# Reading a minibinder's interface with phosphohistidine phosphatase

The starting design is a 75-residue minibinder that lays a four-stranded sheet against its target, a bacterial phosphohistidine phosphatase. Every structure and binding change described here is a computational prediction, unconfirmed by measurement.

Target sequence: MDLILWRHAEAQVLSSSGKGGADDDLQRALTAKGERQAARVAHWLNRHLADSTRILVSPAVRAQQTAEALGRPFKTVAALAPGGTVQGLLEVARWPRGVEPVLVVGHQPTLGQVAAELLAGVDQSWAVKKAAVWWLRHRERDGAAQVTLQAVVSADFA

Starting design: DEPFTIKFKYKGINVIGYLDLEKKEDGKYDAEVLFSDAKTGKVLVPPELIFDTKEEMYEYFDESEKRAKEIIDKQ

Co-folded model of the target and the binder:
């Protein structure tokens, strides 16, 4: 099973004097640079994603806009919102026994924590850059589970 | 500058605080600051902000920790 982790691209920021809550944060849109980042990485993803890939996206506008660069249907999943847990992500992805590849468009620290747990079995917050993709694969070999890193792609290198 | 996470327990709630700092081309700092309940994913303090200096950003992070505790106190 493949699990593809995609951090949203660069987003506009709120004023430092703003008293906005979670709703104002969720409404932050991509910057012009963020749109270019999403487009570059989406171009790479579209060459490699299977047509059967389930695409699950945070309700945050910045994640929705990042995913829209793919031009593919996707599902909005509340568990992927900012603050979402590692377990919540793995449950909605049906990791590791899901049939279809899954692309998750979400947030730090959750994406980096998922990568650390799956690849190294550690409770750490690994750095996942804005717009970056981390492509993981679970396989069973000789009755043993293995998780391997297939690719890491940033907007600068896509 | 590298992102970091702090973890602490406050009144039985496991809290994750997260800071992702990026220096922008104009010399300002884009900082994502998040405090959340580690078990439920409930967001306690949520905004990403621009700061003129790292010092202002760290002050905001400290104040955000205090606000997360205040939100827990009101639950």
């Amino acid at each position: 099973m493949d699990l593809i982790l995609w951090r949203h691209a660069e987003a506009q920021v709120l004023s430092s004097s703003g008293k906005g809550g979670a709703d104002d944060d969720l409404q932050r849109a991509l910057t012009a640079k963020g749109e270019r980042q999403a487009a570059r990485v989406a171009h790479w993803l579209n060459r490699h994603l299977a047509d059967s890939t389930r695409i699950l996206v945070s309700p945050a506008v910045r994640a929705q806009q990042t995913a829209e660069a793919l031009g593919r249907p996707f599902k909005t999943v509340a568990a992927l919102a900012p603050g979402g847990t590692v377990q919540g992500l793995l449950e909605v992805a049906r990791w590791p026994r899901g049939v279809e590849p899954v692309l998750v468009v979400g947030h730090q620290p959750t994406l980096g924590q998922v990568a650390a747990e799956l690849l190294a079995g550690v409770d750490q917050s690994w750095a996942v850059k804005k717009a970056a993709v981390w492509w993981l694969r679970h396989r069973e070999r000789d009755g043993a589970a293995q998780v391997t890193l297939q690719a890491v792609v940033s907007a600068d290198f896509a | 500058d590298e992102p970091f996470t702090i973890k602490f327990k406050y009144k039985g709630i496991n809290v994750i605080g997260y800071l992702d700092l990026e220096k922008k081309e104009d010399g300002k700092y884009d900082a994502e600051v998040l405090f959340s309940d580690a078990k439920t994913g409930k967001v306690l303090v949520p905004p990403e902000l621009i700061f003129d200096t790292k010092e202002e950003m760290y002050e905001y992070f400290d104040e955000s920790e205090k606000r997360a505790k205040e939100i827990i106190d009101k639950q």

On the binder's first strand, Lys7 pairs with target Asp123. On the middle strands, Tyr18 rests against target Gln108 and Pro109, while Asp20 and Glu32 form salt bridges with target Arg7. The fourth strand follows a target loop, where binder Glu48 makes a backbone hydrogen bond with target Leu14 and salt bridges with target Arg28 and Lys130.

Each variant is made from, and compared with, the baseline: the best design so far. Residues belong to the binder unless marked as the target's.

## 1. p.Leu49Gly

Q: Is p.Leu49Gly a gain, a loss or neutral for binding?

A: Neutral, by prediction, so the baseline stays. Leu49, on the fourth strand, lies against target Leu14 and Ser16, whereas glycine only grazes target Val13. Neighbouring Glu48 also loses its salt bridges and its packing against target Val13. These contacts appear dispensable in the starting design.

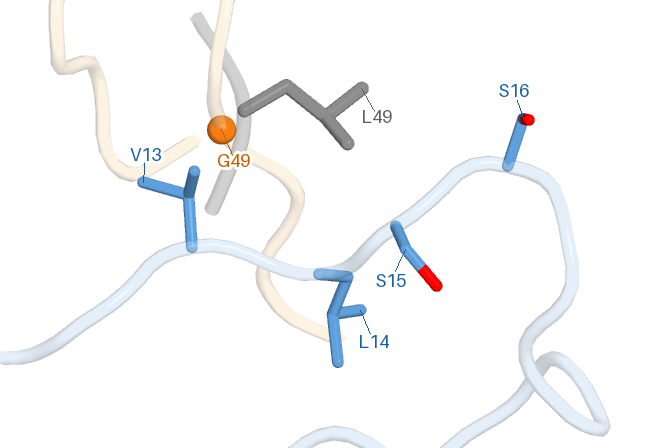
The p.Leu49Gly site, with the old side chain gray, the new residue orange and target Val13, Leu14, Ser15 and Ser16 blue. Dashes in these pictures mark polar contacts in a single prediction; only those that persist from model to model count as bonds in the text.

## 2. p.Pro46Ala

Q: Does p.Pro46Ala impair binding?

A: No, predicted binding improves greatly, and Ala46 enters the baseline. Proline at this fourth-strand position contacts target Gly21 and Asp25, and alanine keeps only the latter. With no added contact, the benefit may come from the backbone: alanine restores an amide hydrogen and adopts strand geometry more readily.

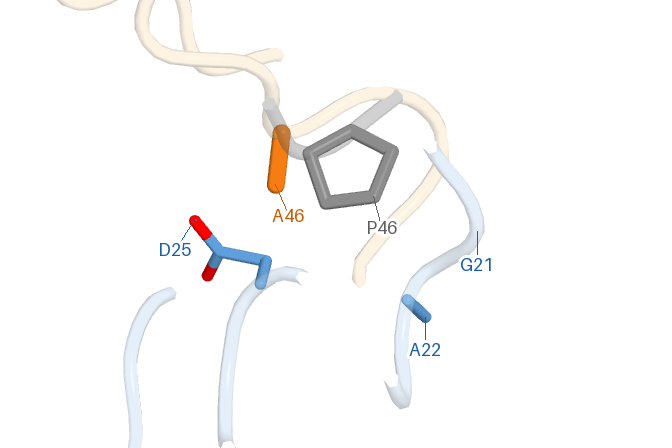
The p.Pro46Ala site beside target Gly21, Ala22 and Asp25.

## 3. p.Pro47Gly

Q: Does p.Pro47Gly weaken or strengthen binding?

A: It strengthens predicted binding greatly, and Gly47 is carried forward. Both residues brush target Leu14, and glycine also skims target Asp25. Elsewhere, Glu32 gains a salt bridge with target Arg28 while Asp30 loses its bridge to target Lys130. Removing this neighbouring proline plausibly lets the fourth strand settle more comfortably.

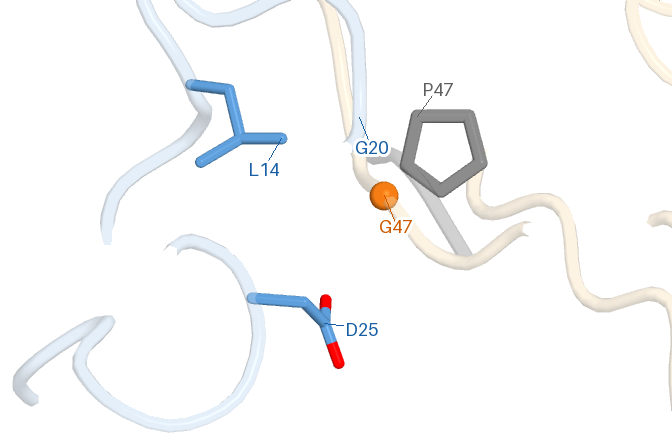
The p.Pro47Gly site with target Leu14, Gly20 and Asp25.

## 4. p.Tyr18Ile, p.Glu32Met, p.Ser36Thr

Q: If p.Tyr18Ile, p.Glu32Met and p.Ser36Thr are made, does binding suffer?

A: Yes, predicted binding suffers badly, and the baseline stands. In the middle strands, Ile18 keeps tyrosine's contact with target Pro109 but loses target Gln108. Uncharged Met32 cannot bridge to target Arg7 and Arg28, and Thr36, like serine, hardly reaches target Gly83. The salt bridges of binder Lys7 and Asp20 also disappear. Lost charge pairing is a likely contributor, though no substitution is isolated.

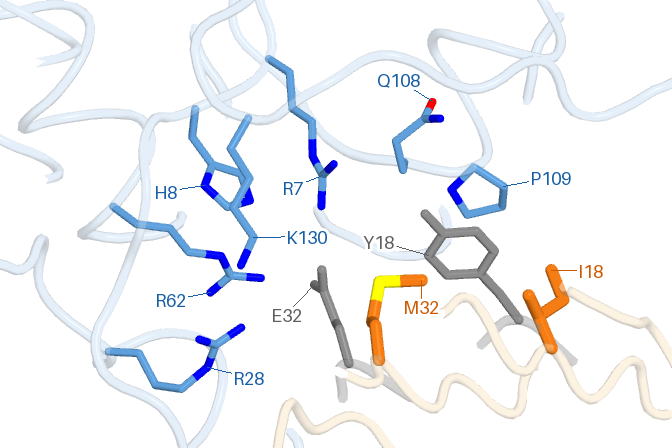
The p.Glu32Met and p.Tyr18Ile sites with target Arg7, Arg28, Arg62, Gln108 and Pro109.

## 5. p.Thr5Val, p.Lys28Arg, p.Gly47Glu

Q: Is the combination of p.Thr5Val, p.Lys28Arg and p.Gly47Glu enhancing, neutral or detrimental for affinity?

A: Neutral in the model, and none is kept. Val5, on the first strand, retains target Pro109 and adds packing against target Ser125. Position 28 has no lasting contact either way. Glu47 reaches beyond glycine to hydrogen-bond with target Ser17 and the backbone of target Gly18, while Glu32 loses target Arg28. Position 47 evidently has room for a side chain.

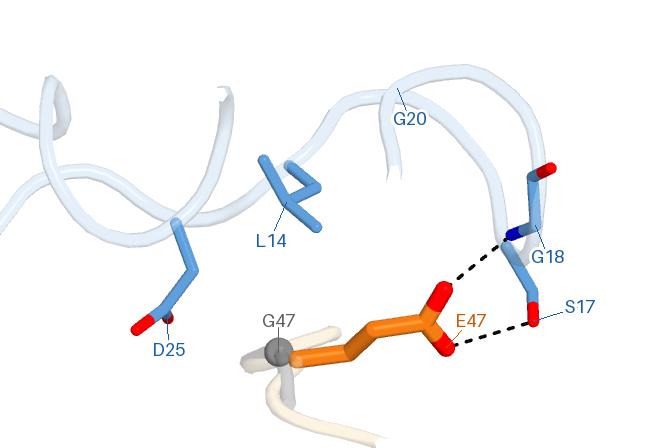
The p.Gly47Glu site beside target Leu14, Ser17 and Gly18.

## 6. p.Gly41Asn

Q: Where does p.Gly41Asn stand relative to the baseline?

A: Far behind in predicted binding, so it is dropped. Gly41 sits in a loop that skims target residues Pro82 to Thr85. Asparagine presses against target Gly83 and Gly84, and Lys24 loses its salt bridge with target Glu10. This close approach of loops may need glycine's small size or unusual backbone angles.

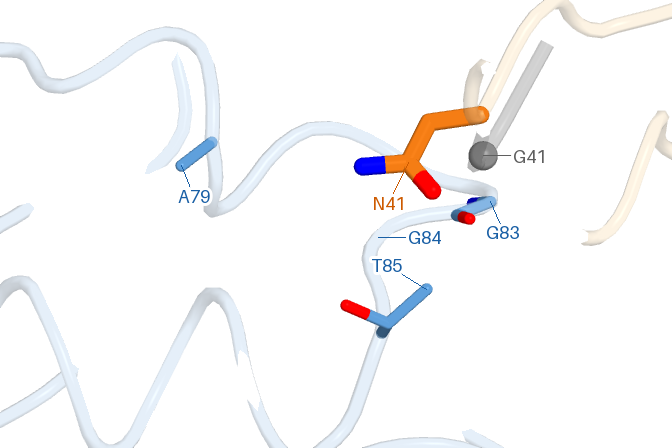
The p.Gly41Asn site facing target Gly83, Gly84 and Thr85.

## 7. p.Ile16Thr, p.Gly47Pro, p.Glu65Lys

Q: Do p.Ile16Thr, p.Gly47Pro and p.Glu65Lys amount to a gain, a loss or no change?

A: A large predicted loss, leaving the baseline as it is. Thr16, on the second strand, gives up isoleucine's faint contact with target Gln113, and helix position 65 stays off the interface. Pro47 still grazes target Leu14 but no longer target Asp25. Variant 3 makes the returning proline the leading suspect, although the other substitutions may contribute.

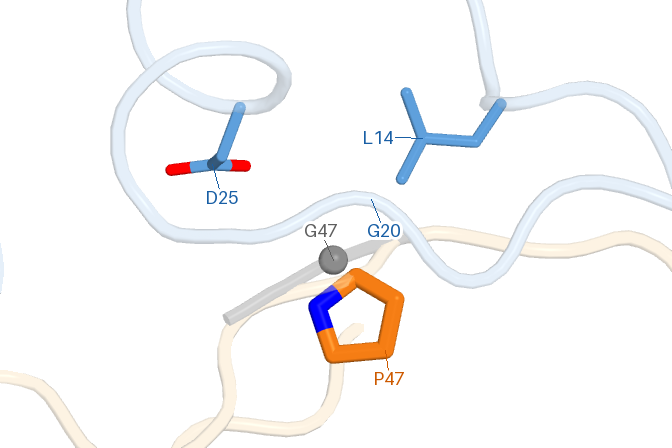
The p.Gly47Pro site near target Leu14, Gly20 and Asp25.

## 8. p.Leu34Tyr, p.Glu48Asp, p.Leu49Phe

Q: Do p.Leu34Tyr, p.Glu48Asp and p.Leu49Phe impair binding?

A: Yes, modelled binding is severely impaired, and all are discarded. Leu34, on the third strand, has only glancing contacts, whereas tyrosine hydrogen-bonds to target Asp25, Arg28 and Arg62. Phe49 also lies more fully along the target loop, but the shorter Asp48 loses target Lys130. Crowding or reduced reach could be responsible; added contacts alone do not make a better design.

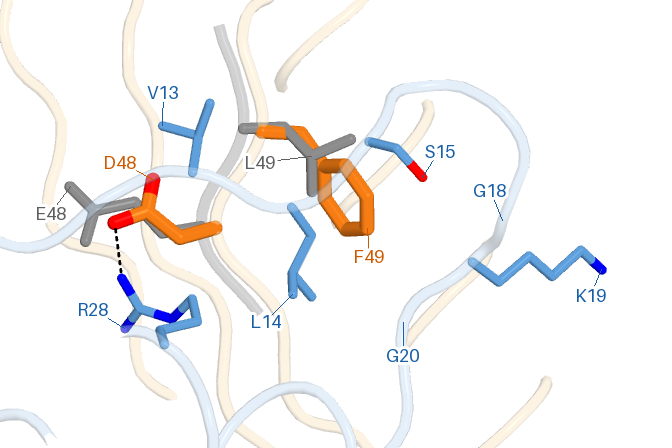
The p.Glu48Asp and p.Leu49Phe sites with target Val13, Leu14, Lys19 and Arg28.

## 9. p.Thr5Ile, p.Leu34Ile, p.Val43Met

Q: Do p.Thr5Ile, p.Leu34Ile and p.Val43Met weaken or strengthen binding?

A: Neither; predicted binding is steady and the baseline remains. Ile5 rests on target Pro109 as threonine does, and position 34 stays in light contact. In the loop, Met43 turns valine's loose approach into packing against target Ala22, Leu26 and Pro82. These sites seem to accept such hydrophobic replacements without net reward.

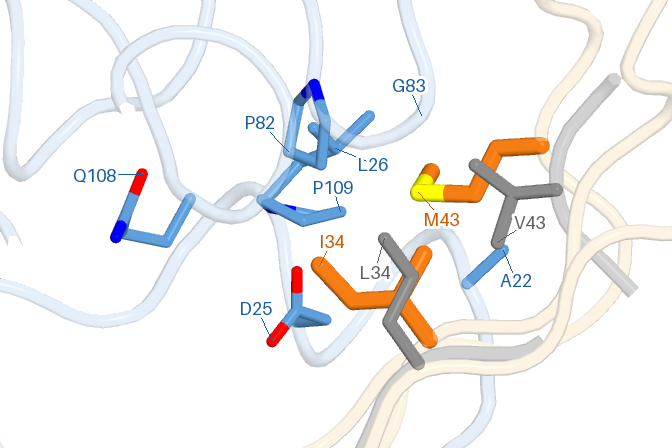
The p.Val43Met and p.Leu34Ile sites with target Ala22, Leu26, Pro82 and Pro109.

## 10. p.Gly47Asn, p.Ile50Glu, p.Arg67Glu

Q: Would binding suffer with p.Gly47Asn, p.Ile50Glu and p.Arg67Glu?

A: No, it is expected to hold steady, and the baseline is unchanged. Asn47, like glycine, meets the target only lightly. Glu50 loosens isoleucine's hold on target Val13, and helix residue 67 loses a faint contact with target Lys19. The bridge from Lys24 to target Glu10 disappears here too, so its loss is a poor explanation for variant 6.

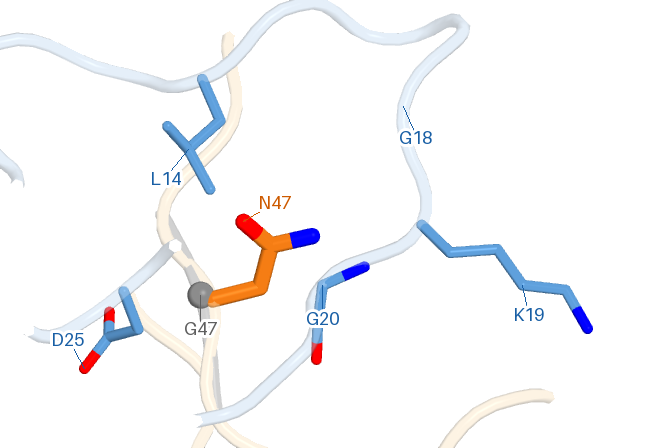
The p.Gly47Asn site among target Leu14, Lys19, Gly20 and Asp25.

## 11. p.Gly41Thr

Q: Is p.Gly41Thr enhancing, neutral or detrimental for affinity?

A: Detrimental, as computed, so Gly41 stays. Threonine sits against target Gly84, which glycine merely skims, while Leu34 gains packing with target Pro82 and Val43 with target Ala22. These extra contacts do not explain the decline. A branched side chain probably fits the loop's shape poorly.

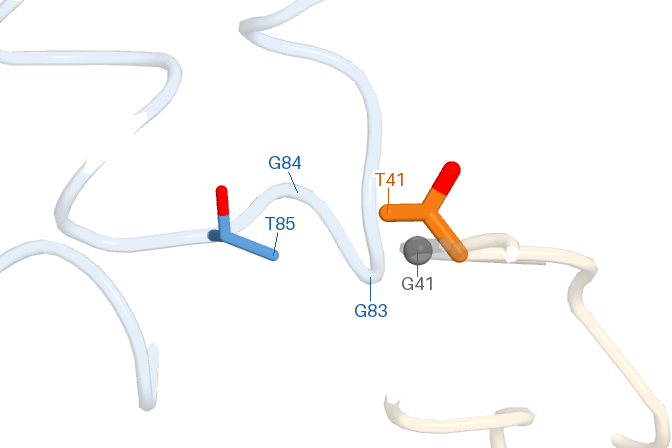
The p.Gly41Thr site opposite target Gly83, Gly84 and Thr85.

## 12. p.Tyr60Trp

Q: How does p.Tyr60Trp compare with the baseline?

A: It is level in predicted binding and is not adopted. This helix position trades a marginal contact with target Gly20 for another with target Gly18. It seems too peripheral for a larger aromatic ring to bury useful surface.

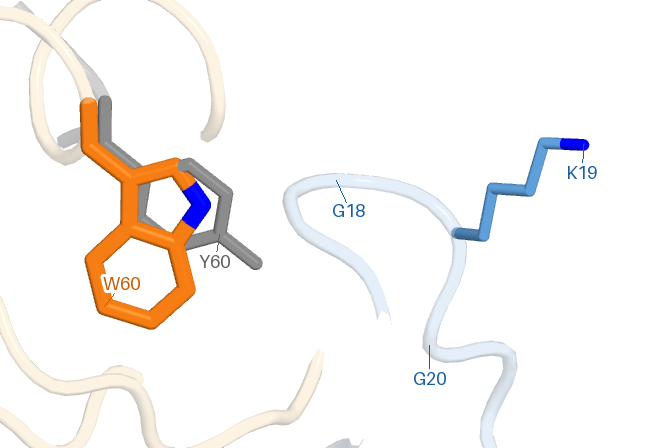
The p.Tyr60Trp site near target Gly18, Lys19 and Gly20.

## 13. p.Lys39Gln

Q: Does p.Lys39Gln count as a gain, a loss or neutral?

A: The prediction is neutral, and Lys39 remains. Both side chains just reach target Thr85 from the binder's loop. Lysine has no salt bridge to the target here, which may be why its charge is expendable.

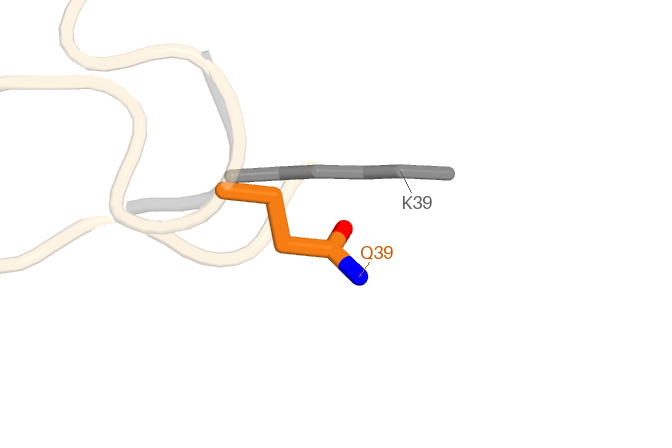
The p.Lys39Gln site, with no target residue close enough to draw.

## 14. p.Ile16Val, p.Tyr18Leu, p.Glu48Asp

Q: Is binding impaired by p.Ile16Val, p.Tyr18Leu and p.Glu48Asp?

A: Yes, the prediction is far worse, and the baseline holds. The variant cannot be placed reliably on the target, so its contacts are unknown. In the baseline, Ile16 grazes target Gln113, Tyr18 covers target Gln108 and Pro109, and Glu48 bridges target Arg28 and Lys130. Trimming side chains on both the second and fourth strands may remove too much support at once.

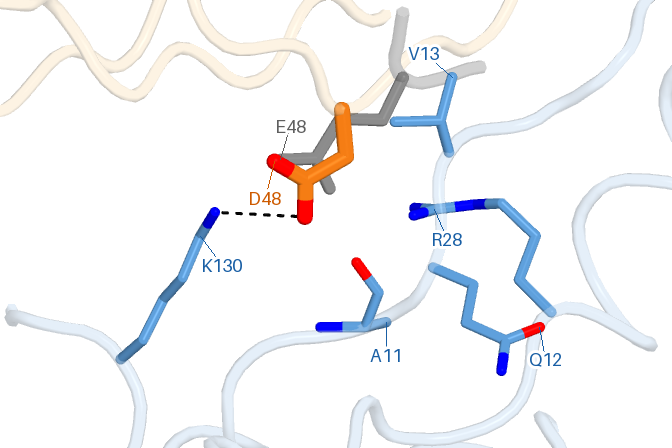
The p.Glu48Asp site with target Val13, Arg28 and Lys130.

## 15. p.Val43Ser

Q: Is binding weaker or stronger with p.Val43Ser?

A: Neither, in the model, so Val43 is retained. Serine replaces valine's light contacts with a hydrogen bond to the backbone of target Pro82. Together with variant 9, this suggests that the loop position accepts both polar and hydrophobic side chains.

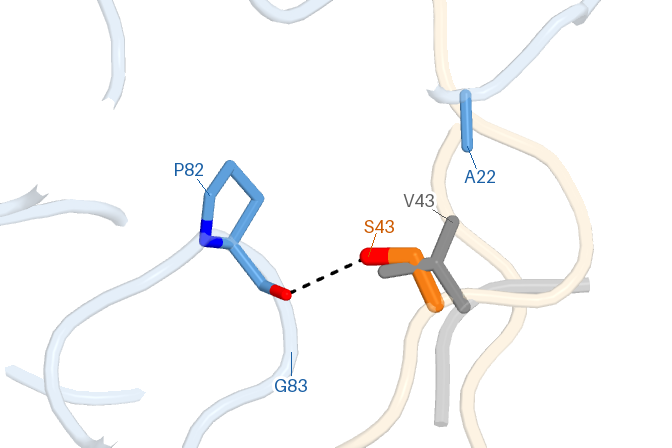
The p.Val43Ser site beside target Ala22, Pro82 and Gly83.

## 16. p.Thr5Val, p.Ala46Thr, p.Glu48Lys

Q: If p.Thr5Val, p.Ala46Thr and p.Glu48Lys are made, does binding suffer?

A: Yes, predicted binding falls sharply, and none is kept. Val5 behaves as in variant 5, and Thr46 adds contact with target Ala22. Lys48 preserves the backbone bond to target Leu14 but loses glutamate's salt bridges and puts positive charge near target Lys130. Repulsion is a plausible cause, though Thr46 may share responsibility, and Glu32 now lies near the like-charged target Asp25.

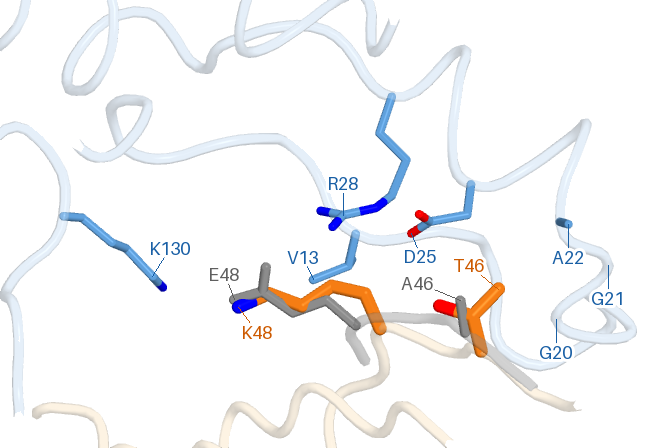
The p.Glu48Lys and p.Ala46Thr sites with target Ala22, Asp25, Arg28 and Lys130.

## 17. p.Pro3Gln, p.Lys7Arg, p.Ile16Gln

Q: Are p.Pro3Gln, p.Lys7Arg and p.Ile16Gln together enhancing, neutral or detrimental?

A: Enhancing for predicted affinity, and all three join the baseline. Where Pro3 has no lasting contact in the preceding baseline, Gln3 rests on target Ala127 and hydrogen-bonds to target Gln108 and the backbone of target Val128. Binder Arg7 preserves the salt bridge with target Asp123, and Gln16 turns a faint contact with target Gln113 into a hydrogen bond. Long amide side chains seem to suit this polar surface, but the credit belongs to the set.

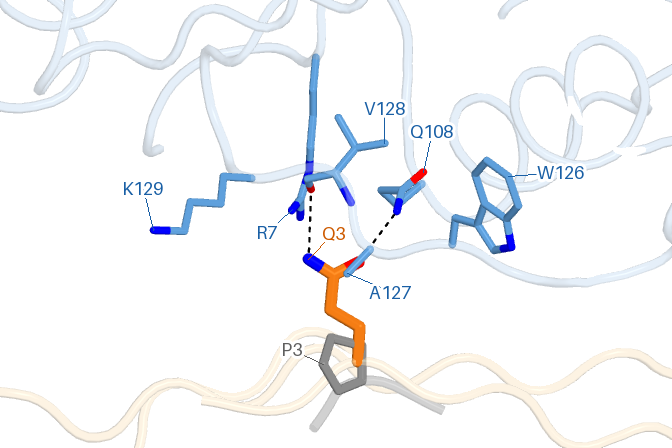
The p.Pro3Gln site with target Gln108, Ala127 and Val128.

## 18. p.Gly41Asn

Q: Where does p.Gly41Asn stand against the updated baseline?

A: Behind it in predicted binding, so glycine stays. Asparagine presses on target Gly83, Gly84 and Thr85, where glycine passes lightly. No contact is lost elsewhere, which supports a local problem of space or loop geometry.

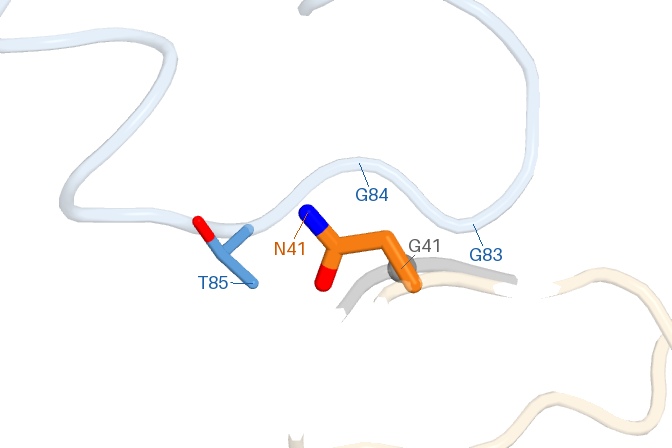
The p.Gly41Asn site alongside target Gly83, Gly84 and Thr85.

## 19. p.Arg7Lys, p.Gln16Thr, p.Gly47Pro

Q: Is the variant with p.Arg7Lys, p.Gln16Thr and p.Gly47Pro a gain, a loss or neutral?

A: A large computed loss, and it is set aside. Lys7 still pairs with target Asp123, but the shorter Thr16 loses the hydrogen bond to target Gln113. Pro47, like glycine, makes only slight contacts. The missing bond and a constrained fourth strand may both matter.

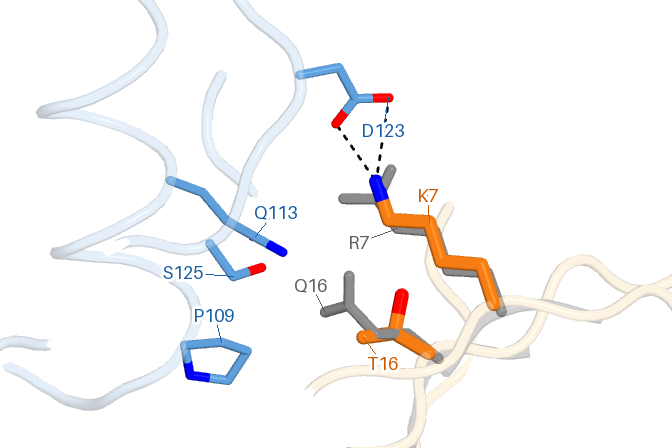
The p.Arg7Lys and p.Gln16Thr sites with target Pro109, Gln113, Asp123 and Ser125.

## The resulting design

The best design overall is variant 17, carrying p.Pro3Gln, p.Lys7Arg, p.Ile16Gln, p.Pro46Ala and p.Pro47Gly. It is predicted to bind far better than the start, and its interface is modelled with confidence.

Final sequence: DEQFTIRFKYKGINVQGYLDLEKKEDGKYDAEVLFSDAKTGKVLVAGELIFDTKEEMYEYFDESEKRAKEIIDKQ

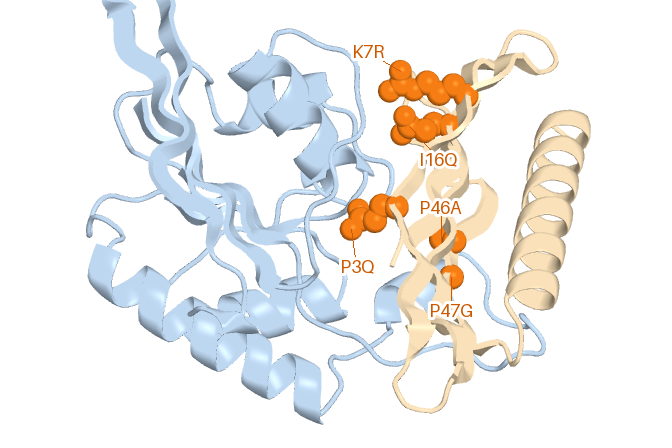
The whole final complex, with the target pale blue, the binder pale orange and side chains that differ from the start as orange spheres.

## What this target wants from a binder

The predictions most clearly favor the right backbone near the target's loops. Replacing proline with alanine at 46 and with glycine at 47 each brings a large predicted gain. Glutamate and asparagine are also tolerated at 47 within combinations, so avoiding proline seems to be what counts there. Position 41 favors glycine over both asparagine and threonine.

They also favor acidic side chains facing the target's basic residues: Asp20 toward target Arg7, Glu32 toward target Arg7, Arg28 and Arg62, and Glu48 toward target Arg28 and Lys130, with its backbone bonded to target Leu14. Aromatic Tyr18 covers target Gln108 and Pro109. Every variant altering 18, 32 or 48 fares far worse, though always with other substitutions present, and variant 1 loses the Glu48 salt bridges without evident cost.

On the first two strands, the favored set is glutamine at 3 and 16 for hydrogen bonding, with arginine at 7 facing target Asp123. Positions 5, 39, 43 and 60 appear permissive. Above all, the predictions favor avoiding proline at 46 and 47, added bulk at 41, and combinations that shrink Tyr18, neutralize Glu32, or shorten Glu48 or reverse its charge.